# Designing a nanobody against a DUF3263 protein

The target is a DUF3263 domain-containing protein from unclassified Nocardioides: MDTQLAPGISDEQRAMLELEGTRFKFAGRKDTVIREMFGLSPAQFAQKINWLLDQPDALRWDPVLVNRLRRLRDARAAGRRGSTWPGRR

The starting binder is this nanobody, numbered sequentially along its chain: QVQLQESGGGLVQAGGSLRLSCAASGYIFSFDFPGWYRQAPGKEREFVAAIFRSGIRYYADSVKGRFTISRDNAKNTVYLQMNSLKPEDTAVYYCAAFHEDEDPPFYWGQGTQVTVSS

The predicted pose of the binder on its target:
């Protein structure tokens, strides 16, 4: 029985989530790992991560990690669009 | 300060197996994303396999099911078990590891030649 469940996220997608969940002191260090491991630019990686975080299969695979990364994404988006008050985070 | 030393390369017939080892020497520390890369003549270096701190292993599609990465943290060593080798696997294999606080942060070994004859 080789197709009972639809395939989840790929091994590459899991690795990308693991890297996104890794804390880096400097963004440039992460960009180096992204290039060496995945052959992606930082923008390409960010686009793929943003899409992946909204996938139910990613949440199913690691709900703690995905929920944490969603909160970080939402906080960054709120900061960029938070024009209600100066200095509001 | 950190040196990565690969071993286990050589000449093997197609269908054969080799086990590569990568020992880190010098400063004792935990490596992030230790992995294997390879470069065939006239081609760019390509990713082969890596192992994350969580234990998740990631492989290039061309080696899935044939290669297995593992690590022994007590020995500061990473392994690549290569089974069902094909002529297309012929390359210099490099061990690499990442440590954010170093400059440069990505360390590379000297490489070990793997040659797969038909």
């Amino acid at each position: 029985m080789d197709t009972q469940l639809a395939p989840g996220i790929s091994d590459e997608q899991r690795a990308m989530l693991e890297l996104e969940g890794t804390r880096f002191k400097f963004a440039g260090r992460k960009d180096t790992v992204i290039r060496e491991m995945f052959g992606l630019s930082p923008a390409q990686f960010a686009q793929k991560i943003n899409w992946l975080l909204d996938q139910p299969d990613a949440l199913r695979w690691d709900p703690v990690l995905v929920n944490r990364l969603r909160r970080l994404r939402d906080a960054r988006a709120a900061g960029r669009r938070g024009s209600t008050w100066p200095g509001r985070r | 300060q950190v040196q990565l030393q690969e071993s286990g390369g050589g000449l093997v017939q197609a269908g054969g197996s080799l086990r590569l080892s990568c020992a880190a020497s010098g400063y004792i520390f935990s490596f992030d994303f230790p992995g294997w890369y390879r470069q065939a003549p006239g081609k760019e270096r390509e990713f082969v396999a890596a192992i994350f701190r969580s234990g998740i292993r990631y492989y290039a599609d061309s080696v899935k099911g044939r290669f297995t990465i593992s690590r022994d943290n007590a020995k500061n060593t990473v392994y690549l078990q290569m089974n069902s080798l094909k002529p297309e696997d012929t390359a210099v294999y490099y061990c690499a590891a990442f440590h954010e606080d170093e400059d440069p942060p990505f360390y590379w070994g000297q490489g070990t030649q793997v040659t797969v004859s038909s």

All structures and binding effects here come from computation, not measurement.

## The binder's loops and the target's helices

What happens when a trial changes the binder's phenylalanine 52 to tyrosine and serine 54 to phenylalanine?

The variant is predicted to bind far more weakly than the starting design, which serves as the reference. In the reference's CDR2 loop, Phe52 rests against target Ala15, Glu18, Leu19 and Met37, while Ser54 hydrogen-bonds to Glu18. A buried hydroxyl or extra bulk could disrupt this fit, but the variant cannot be placed reliably.

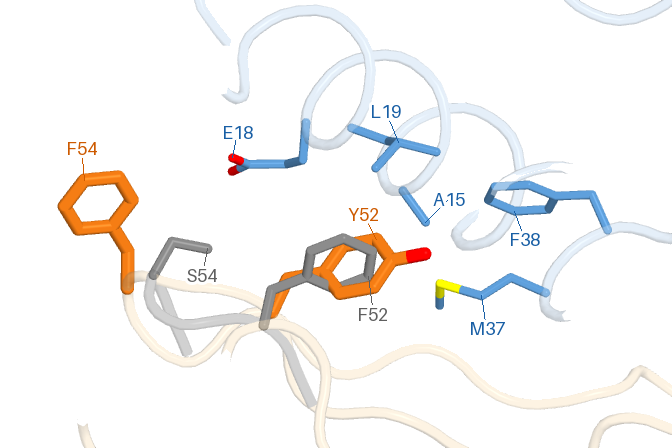
Phenylalanine 52 to tyrosine and serine 54 to phenylalanine near target Glu18 and Met37, with old side chains gray, new ones orange and target residues blue. The close-ups each come from a single predicted structure, whose polar contacts are dashed; the text follows the consensus of the predictions, so the two can differ.

How does the binder fare with phenylalanine 33 to aspartate, serine 54 to alanine and phenylalanine 98 to glycine?

It is predicted to bind far worse, with no dependable orientation. Binder Phe33, in CDR1, covers target Leu19, Thr22, Phe24, Val33 and Met37, and Phe98, in CDR3, meets target Phe24, Arg29 and Val33. Removing both rings probably leaves this largely nonpolar surface poorly covered.

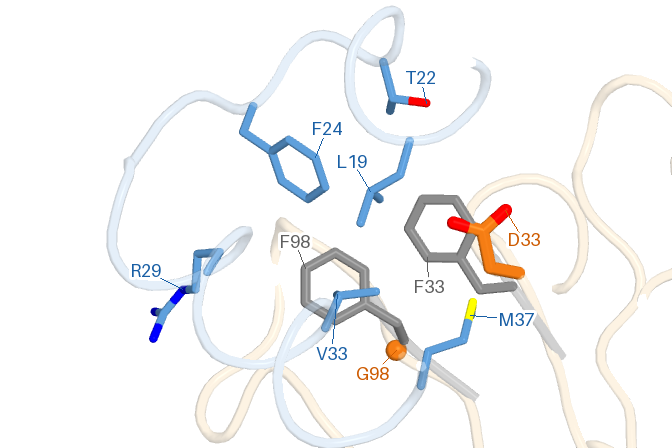
Phenylalanine 33 to aspartate and phenylalanine 98 to glycine, overlaid on the reference pose near target Phe24 and Val33.

What follows from pairing the binder replacements phenylalanine 52 to tyrosine and glutamate 100 to tyrosine?

The pair is predicted to destabilize the complex greatly. Binder Glu100 originally hydrogen-bonds to the backbone of target Lys25 and Phe26, which a bulky tyrosine may fail to do. Without a trustworthy structure, that effect cannot be separated from Tyr52's.

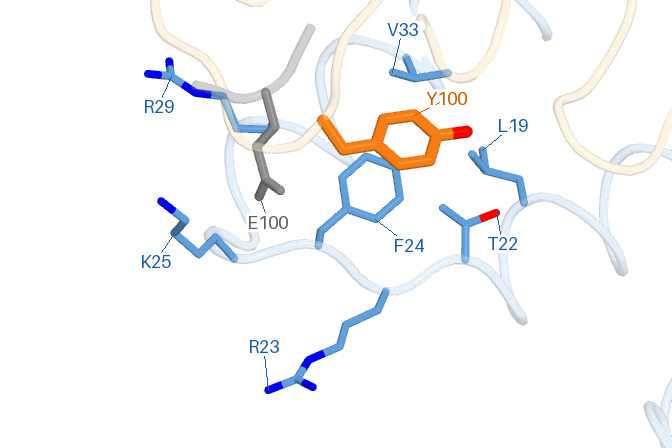
Glutamate 100 to tyrosine, overlaid on the reference pose near target Phe24, Lys25 and Arg29.

What if the binder takes phenylalanine 33 to tryptophan and tyrosine 58 to arginine?

It is predicted to bind more weakly. Trp33 gains a hydrogen bond to target Glu18 but leaves Phe24 and Val33. Arg58 forms a salt bridge with target Glu12 but gives up tyrosine's packing against Ala15 and Met37. The new polar contacts apparently do not repay the lost nonpolar ones.

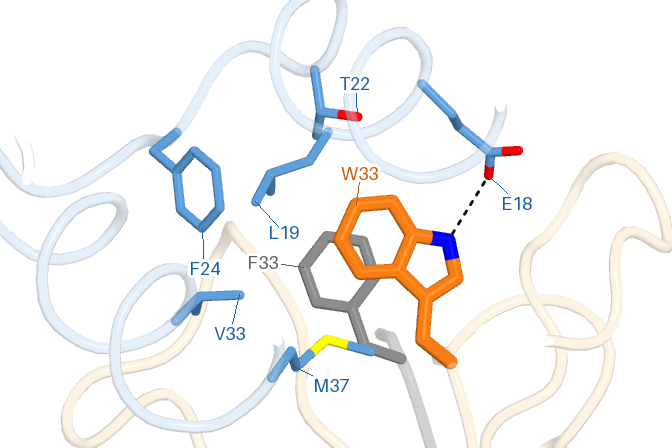
Phenylalanine 33 to tryptophan, beside target Glu18, Phe24 and Val33.

How do alanine 50 to threonine and proline 105 to isoleucine affect the binder?

It is predicted to bind about as well, and the reference stays. Thr50 makes fuller contact with target Met37, and Ile105 meets target Arg29 as proline does. Binder Phe52 loses target Leu19 and binder Tyr58 loses its hydrogen bond, perhaps offsetting the gain.

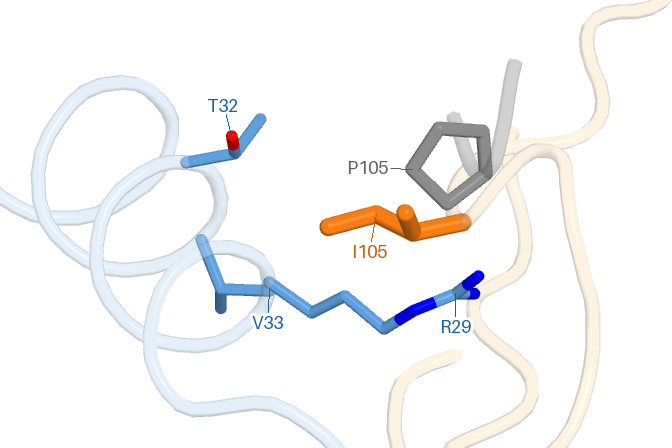
Proline 105 to isoleucine, beside target Arg29, Thr32 and Val33.

What comes of changing the binder's phenylalanine 52 to proline and phenylalanine 98 to leucine?

This variant is predicted to bind far worse, and its position on the target is uncertain. Both replacements remove broad aromatic surfaces from the interface, and proline may also distort CDR2.

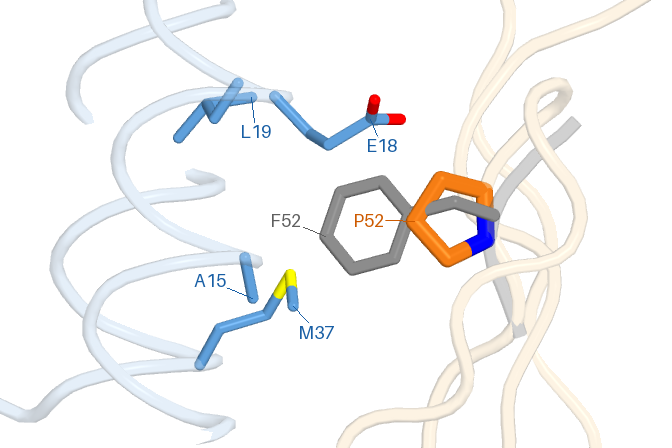
Phenylalanine 52 to proline, beside target Ala15, Leu19 and Met37.

At the same binder positions, what about phenylalanine 52 to tryptophan and phenylalanine 98 to valine?

These replacements are predicted to destabilize the complex. Trp52 keeps target Ala15, Glu18 and Met37 but loses Leu19, so a larger ring need not cover more. Val98 no longer reaches target Arg29, and binder Asp101 loses its salt bridge to target Lys25.

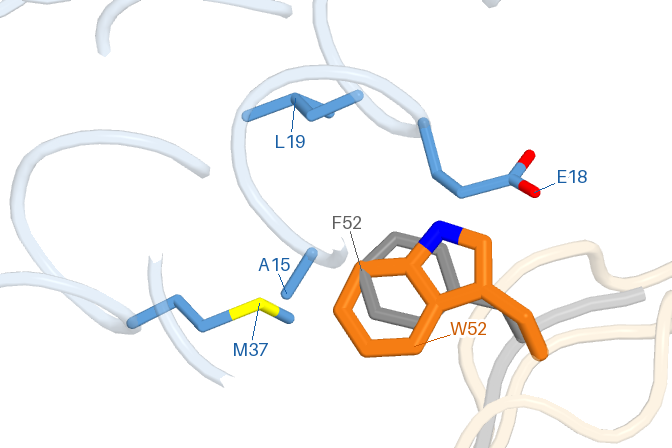
Phenylalanine 52 to tryptophan, beside target Ala15, Glu18 and Leu19.

## The rim and the central patch

How does a trial of the binder's serine 54 to isoleucine and phenylalanine 106 to tyrosine turn out?

The variant is predicted to bind worse. Ile54 lies against target Glu18 and Trp61 but cannot supply serine's hydrogen bond to Glu18. Tyr106 keeps target Val33 while exchanging Glu36 for Thr32. Covering a carboxylate without a polar partner may be costly, as may the loss of binder Lys64's salt bridge to target Asp11.

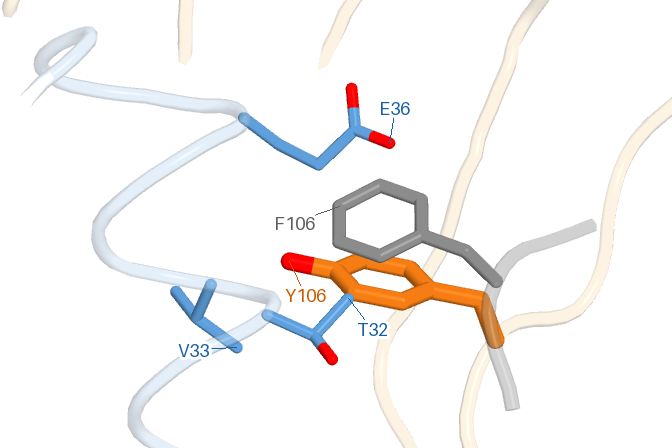
Phenylalanine 106 to tyrosine, beside target Thr32, Val33 and Glu36.

What if the binder combines phenylalanine 52 to tyrosine with phenylalanine 98 to aspartate?

It is predicted to bind far more weakly, with no reliable structure to inspect. Tyr52 has now accompanied a large loss with different partners, suggesting that its hydroxyl fits poorly near target Leu19 and Met37.

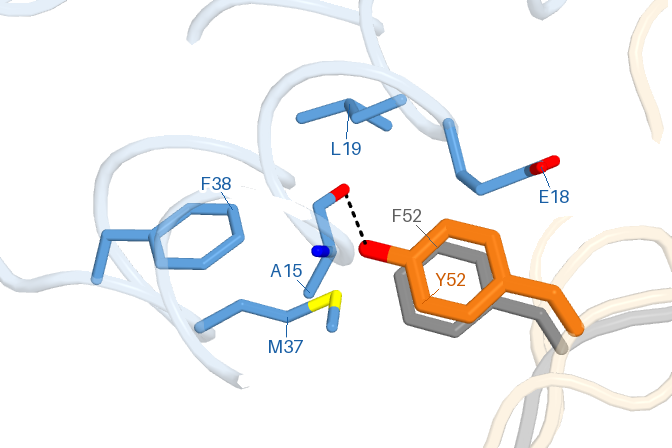
Phenylalanine 52 to tyrosine, beside target Leu19, Met37 and Phe38.

What do isoleucine 56 to valine and proline 104 to aspartate do for the binder?

It is predicted to bind more tightly and becomes the reference. Val56 retains target Glu18 and Trp61 and adds Arg14. Where Pro104 has no lasting contact, Asp104 forms a salt bridge with target Arg29. That pairing may help, although neither replacement is tested alone. Elsewhere, binder Asp32 gains target Thr22, while binder Lys64 and Asp101 lose their salt bridges to target Asp11 and Lys25.

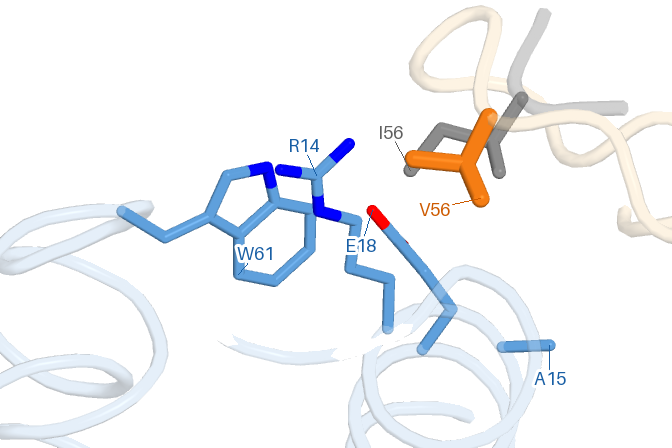
Isoleucine 56 to valine, beside target Arg14, Glu18 and Trp61.

How does this reference respond to arginine 57 to threonine and glutamate 100 to aspartate?

It is predicted to bind about equally well, so neither replacement is kept. Binder Arg57 only grazes target Asp11, and binder Glu100 now only brushes target Arg23. Their replacements also make little contact, which may explain the indifference.

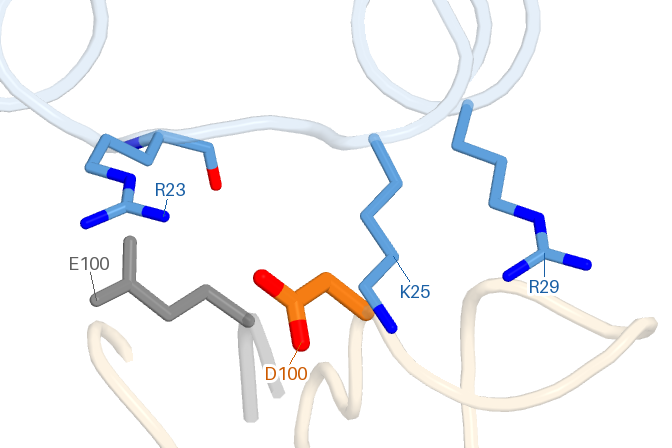
Glutamate 100 to aspartate, beside target Arg23, Lys25 and Arg29.

What results from the binder replacements aspartate 32 to leucine, phenylalanine 33 to leucine and tyrosine 58 to phenylalanine?

Together they are predicted to destabilize the complex severely. Leu32 still touches target Thr22, but Leu33 retains only target Met37 from the ring's broad footprint, and Phe58 cannot hydrogen-bond to target Glu12. Being hydrophobic seems insufficient at binder position 33, though the blame may be shared.

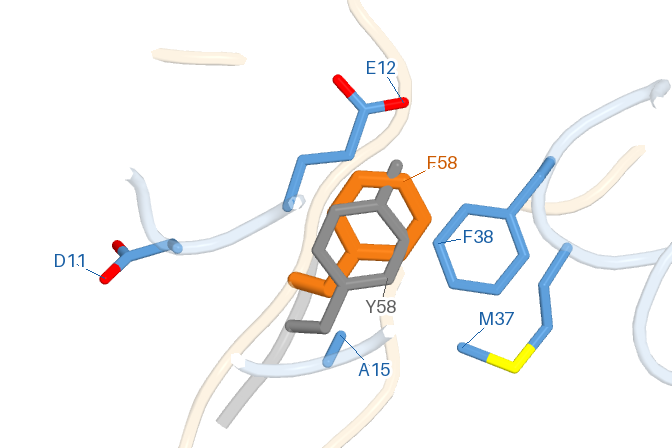
Tyrosine 58 to phenylalanine, beside target Glu12, Ala15 and Phe38.

What about changing the binder's phenylalanine 52 to arginine and valine 56 to isoleucine?

The variant is predicted to bind far worse and has no convincing placement. Ile56 is tolerated in the starting design, so suspicion falls on Arg52, which would bring a charge against target Ala15, Leu19 and Met37.

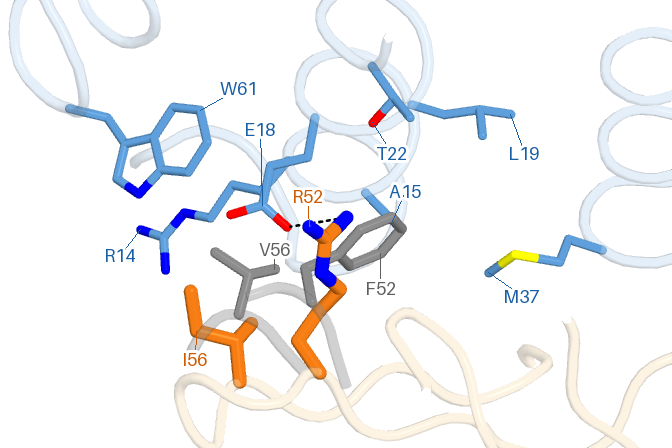
Phenylalanine 52 to arginine and valine 56 to isoleucine, beside target Glu18, Met37 and Trp61.

## CDR3 and the target's basic patch

How does the binder fare with phenylalanine 98 to aspartate and phenylalanine 106 to valine?

It is predicted to bind better, and both replacements enter the reference. Asp98 trades packing against target Thr22 and Phe24 for a salt bridge with Arg29, while Val106 shifts from target Val33 to Arg29. An acid plausibly suits this basic site. The earlier loss with Asp98 may therefore reflect Tyr52, although the surrounding sequence also differs.

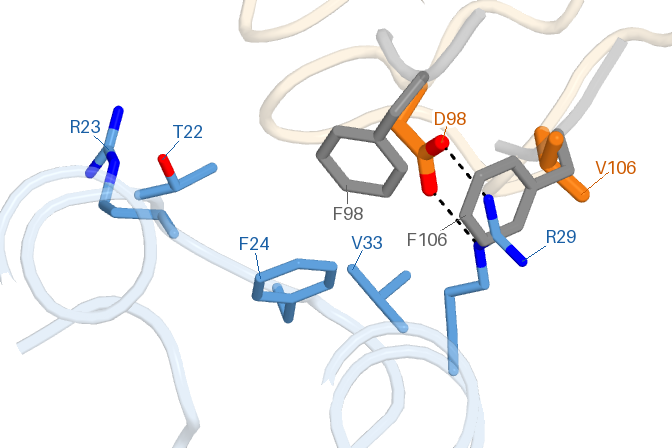
Phenylalanine 98 to aspartate and phenylalanine 106 to valine, beside target Phe24, Arg29 and Val33.

What happens with the binder's aspartate 101 to arginine, glutamate 102 to alanine and aspartate 103 to proline?

The set is predicted to stabilize the complex and is carried forward. The contacts do not explain why: salt bridges from binder Asp101 to target Arg23 and from binder Asp103 to target Lys25 disappear, and the new residues scarcely reach the target. A stiffer loop or less repulsion among its acids is possible.

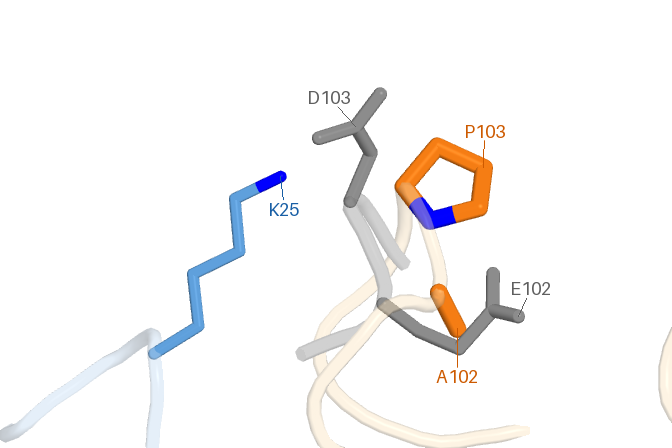
Aspartate 103 to proline and glutamate 102 to alanine, beside target Lys25.

## Around target Met37 and the neighboring loop

What if a trial changes the binder's tyrosine 58 to alanine and proline 105 to glycine?

The variant is predicted to bind more weakly. Ala58 loses the hydrogen bond to target Glu12 and nearly all packing along Asp11, Glu12, Ala15, Met37 and Phe38. Gly105 surrenders proline's packing against target Phe26 and Arg29 and may loosen CDR3.

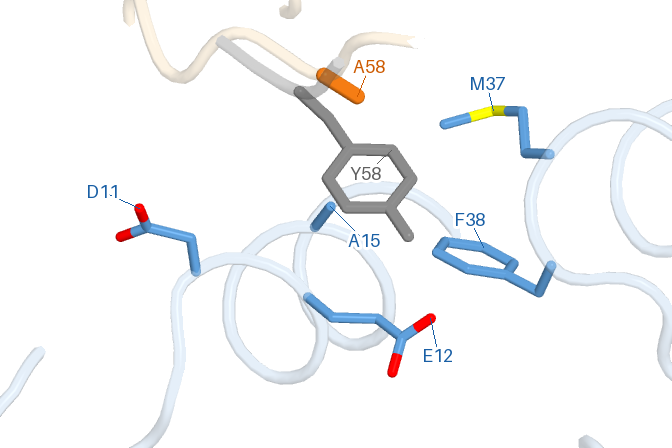
Tyrosine 58 to alanine, beside target Glu12, Met37 and Phe38.

How do phenylalanine 33 to serine and glutamate 100 to aspartate affect the binder?

It is predicted to bind far worse, without a settled orientation. Serine is probably too small and polar to cover target Leu19, Phe24, Val33 and Met37. Asp100 appears tolerated in an earlier trial, but binder Glu100 now forms a salt bridge with target Arg23, so shortening it could also matter.

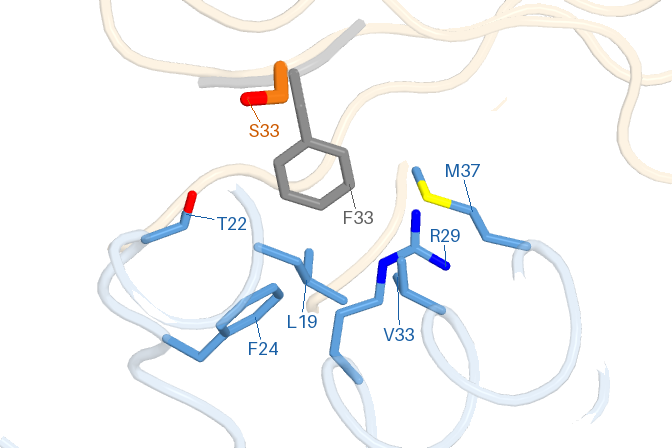
Phenylalanine 33 to serine, overlaid on the reference pose near target Leu19, Phe24 and Met37.

What follows from the binder's tyrosine 58 to phenylalanine and proline 103 to isoleucine?

The pair is predicted to destabilize the complex. Phe58 keeps most of the ring's packing but loses target Asp11 and the hydrogen bond to Glu12, and binder Lys64 loses its salt bridge. Ile103, like proline, hardly meets the target. The missing hydroxyl is a plausible cause, though loop shape may contribute.

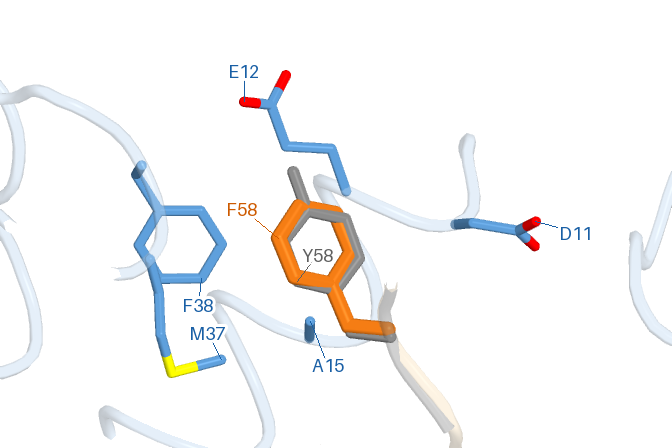
Tyrosine 58 to phenylalanine, beside target Asp11, Glu12 and Phe38.

## The whole interface

The best design carries Val56, Asp98, Arg101, Ala102, Pro103, Asp104 and Val106, and is predicted to bind far more tightly than the starting nanobody: QVQLQESGGGLVQAGGSLRLSCAASGYIFSFDFPGWYRQAPGKEREFVAAIFRSGVRYYADSVKGRFTISRDNAKNTVYLQMNSLKPEDTAVYYCAADHERAPDPVYWGQGTQVTVSS

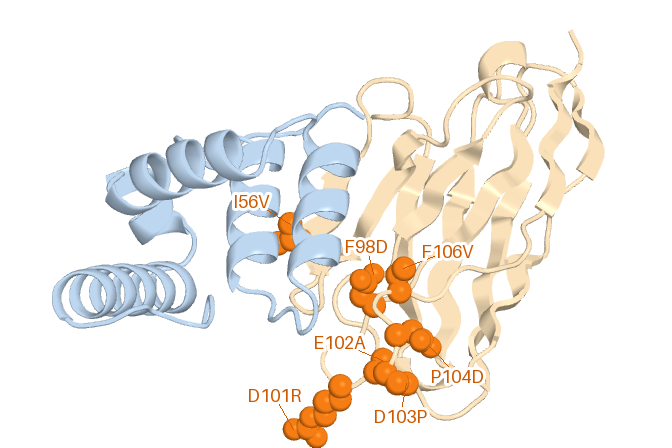
The final complex, with the target pale blue, the binder pale orange and side chains that differ from the start as orange spheres.

The predictions favor phenylalanines at binder positions 33 and 52, covering the nonpolar patch around target Leu19 and Met37. Beside them, they favor the hydroxyls of binder Tyr58 and Ser54 for target Glu12 and Glu18, and a compact hydrophobic residue at binder position 56 against target Trp61. The framework adds packing from Tyr37 and Phe47, and salt bridges from Arg45 and Lys64 to target Glu36 and Asp11.

In CDR3, the favored arrangement places binder Asp98, Pro105 and Val106 around target Arg29, and binder Glu100 against target Arg23, with no apparent need for acids at 101 to 103. Although these lessons come from combined replacements, the predictions argue against shrinking, enlarging or adding polarity to binder Phe33 and Phe52, and against removing the hydroxyls at 54 and 58.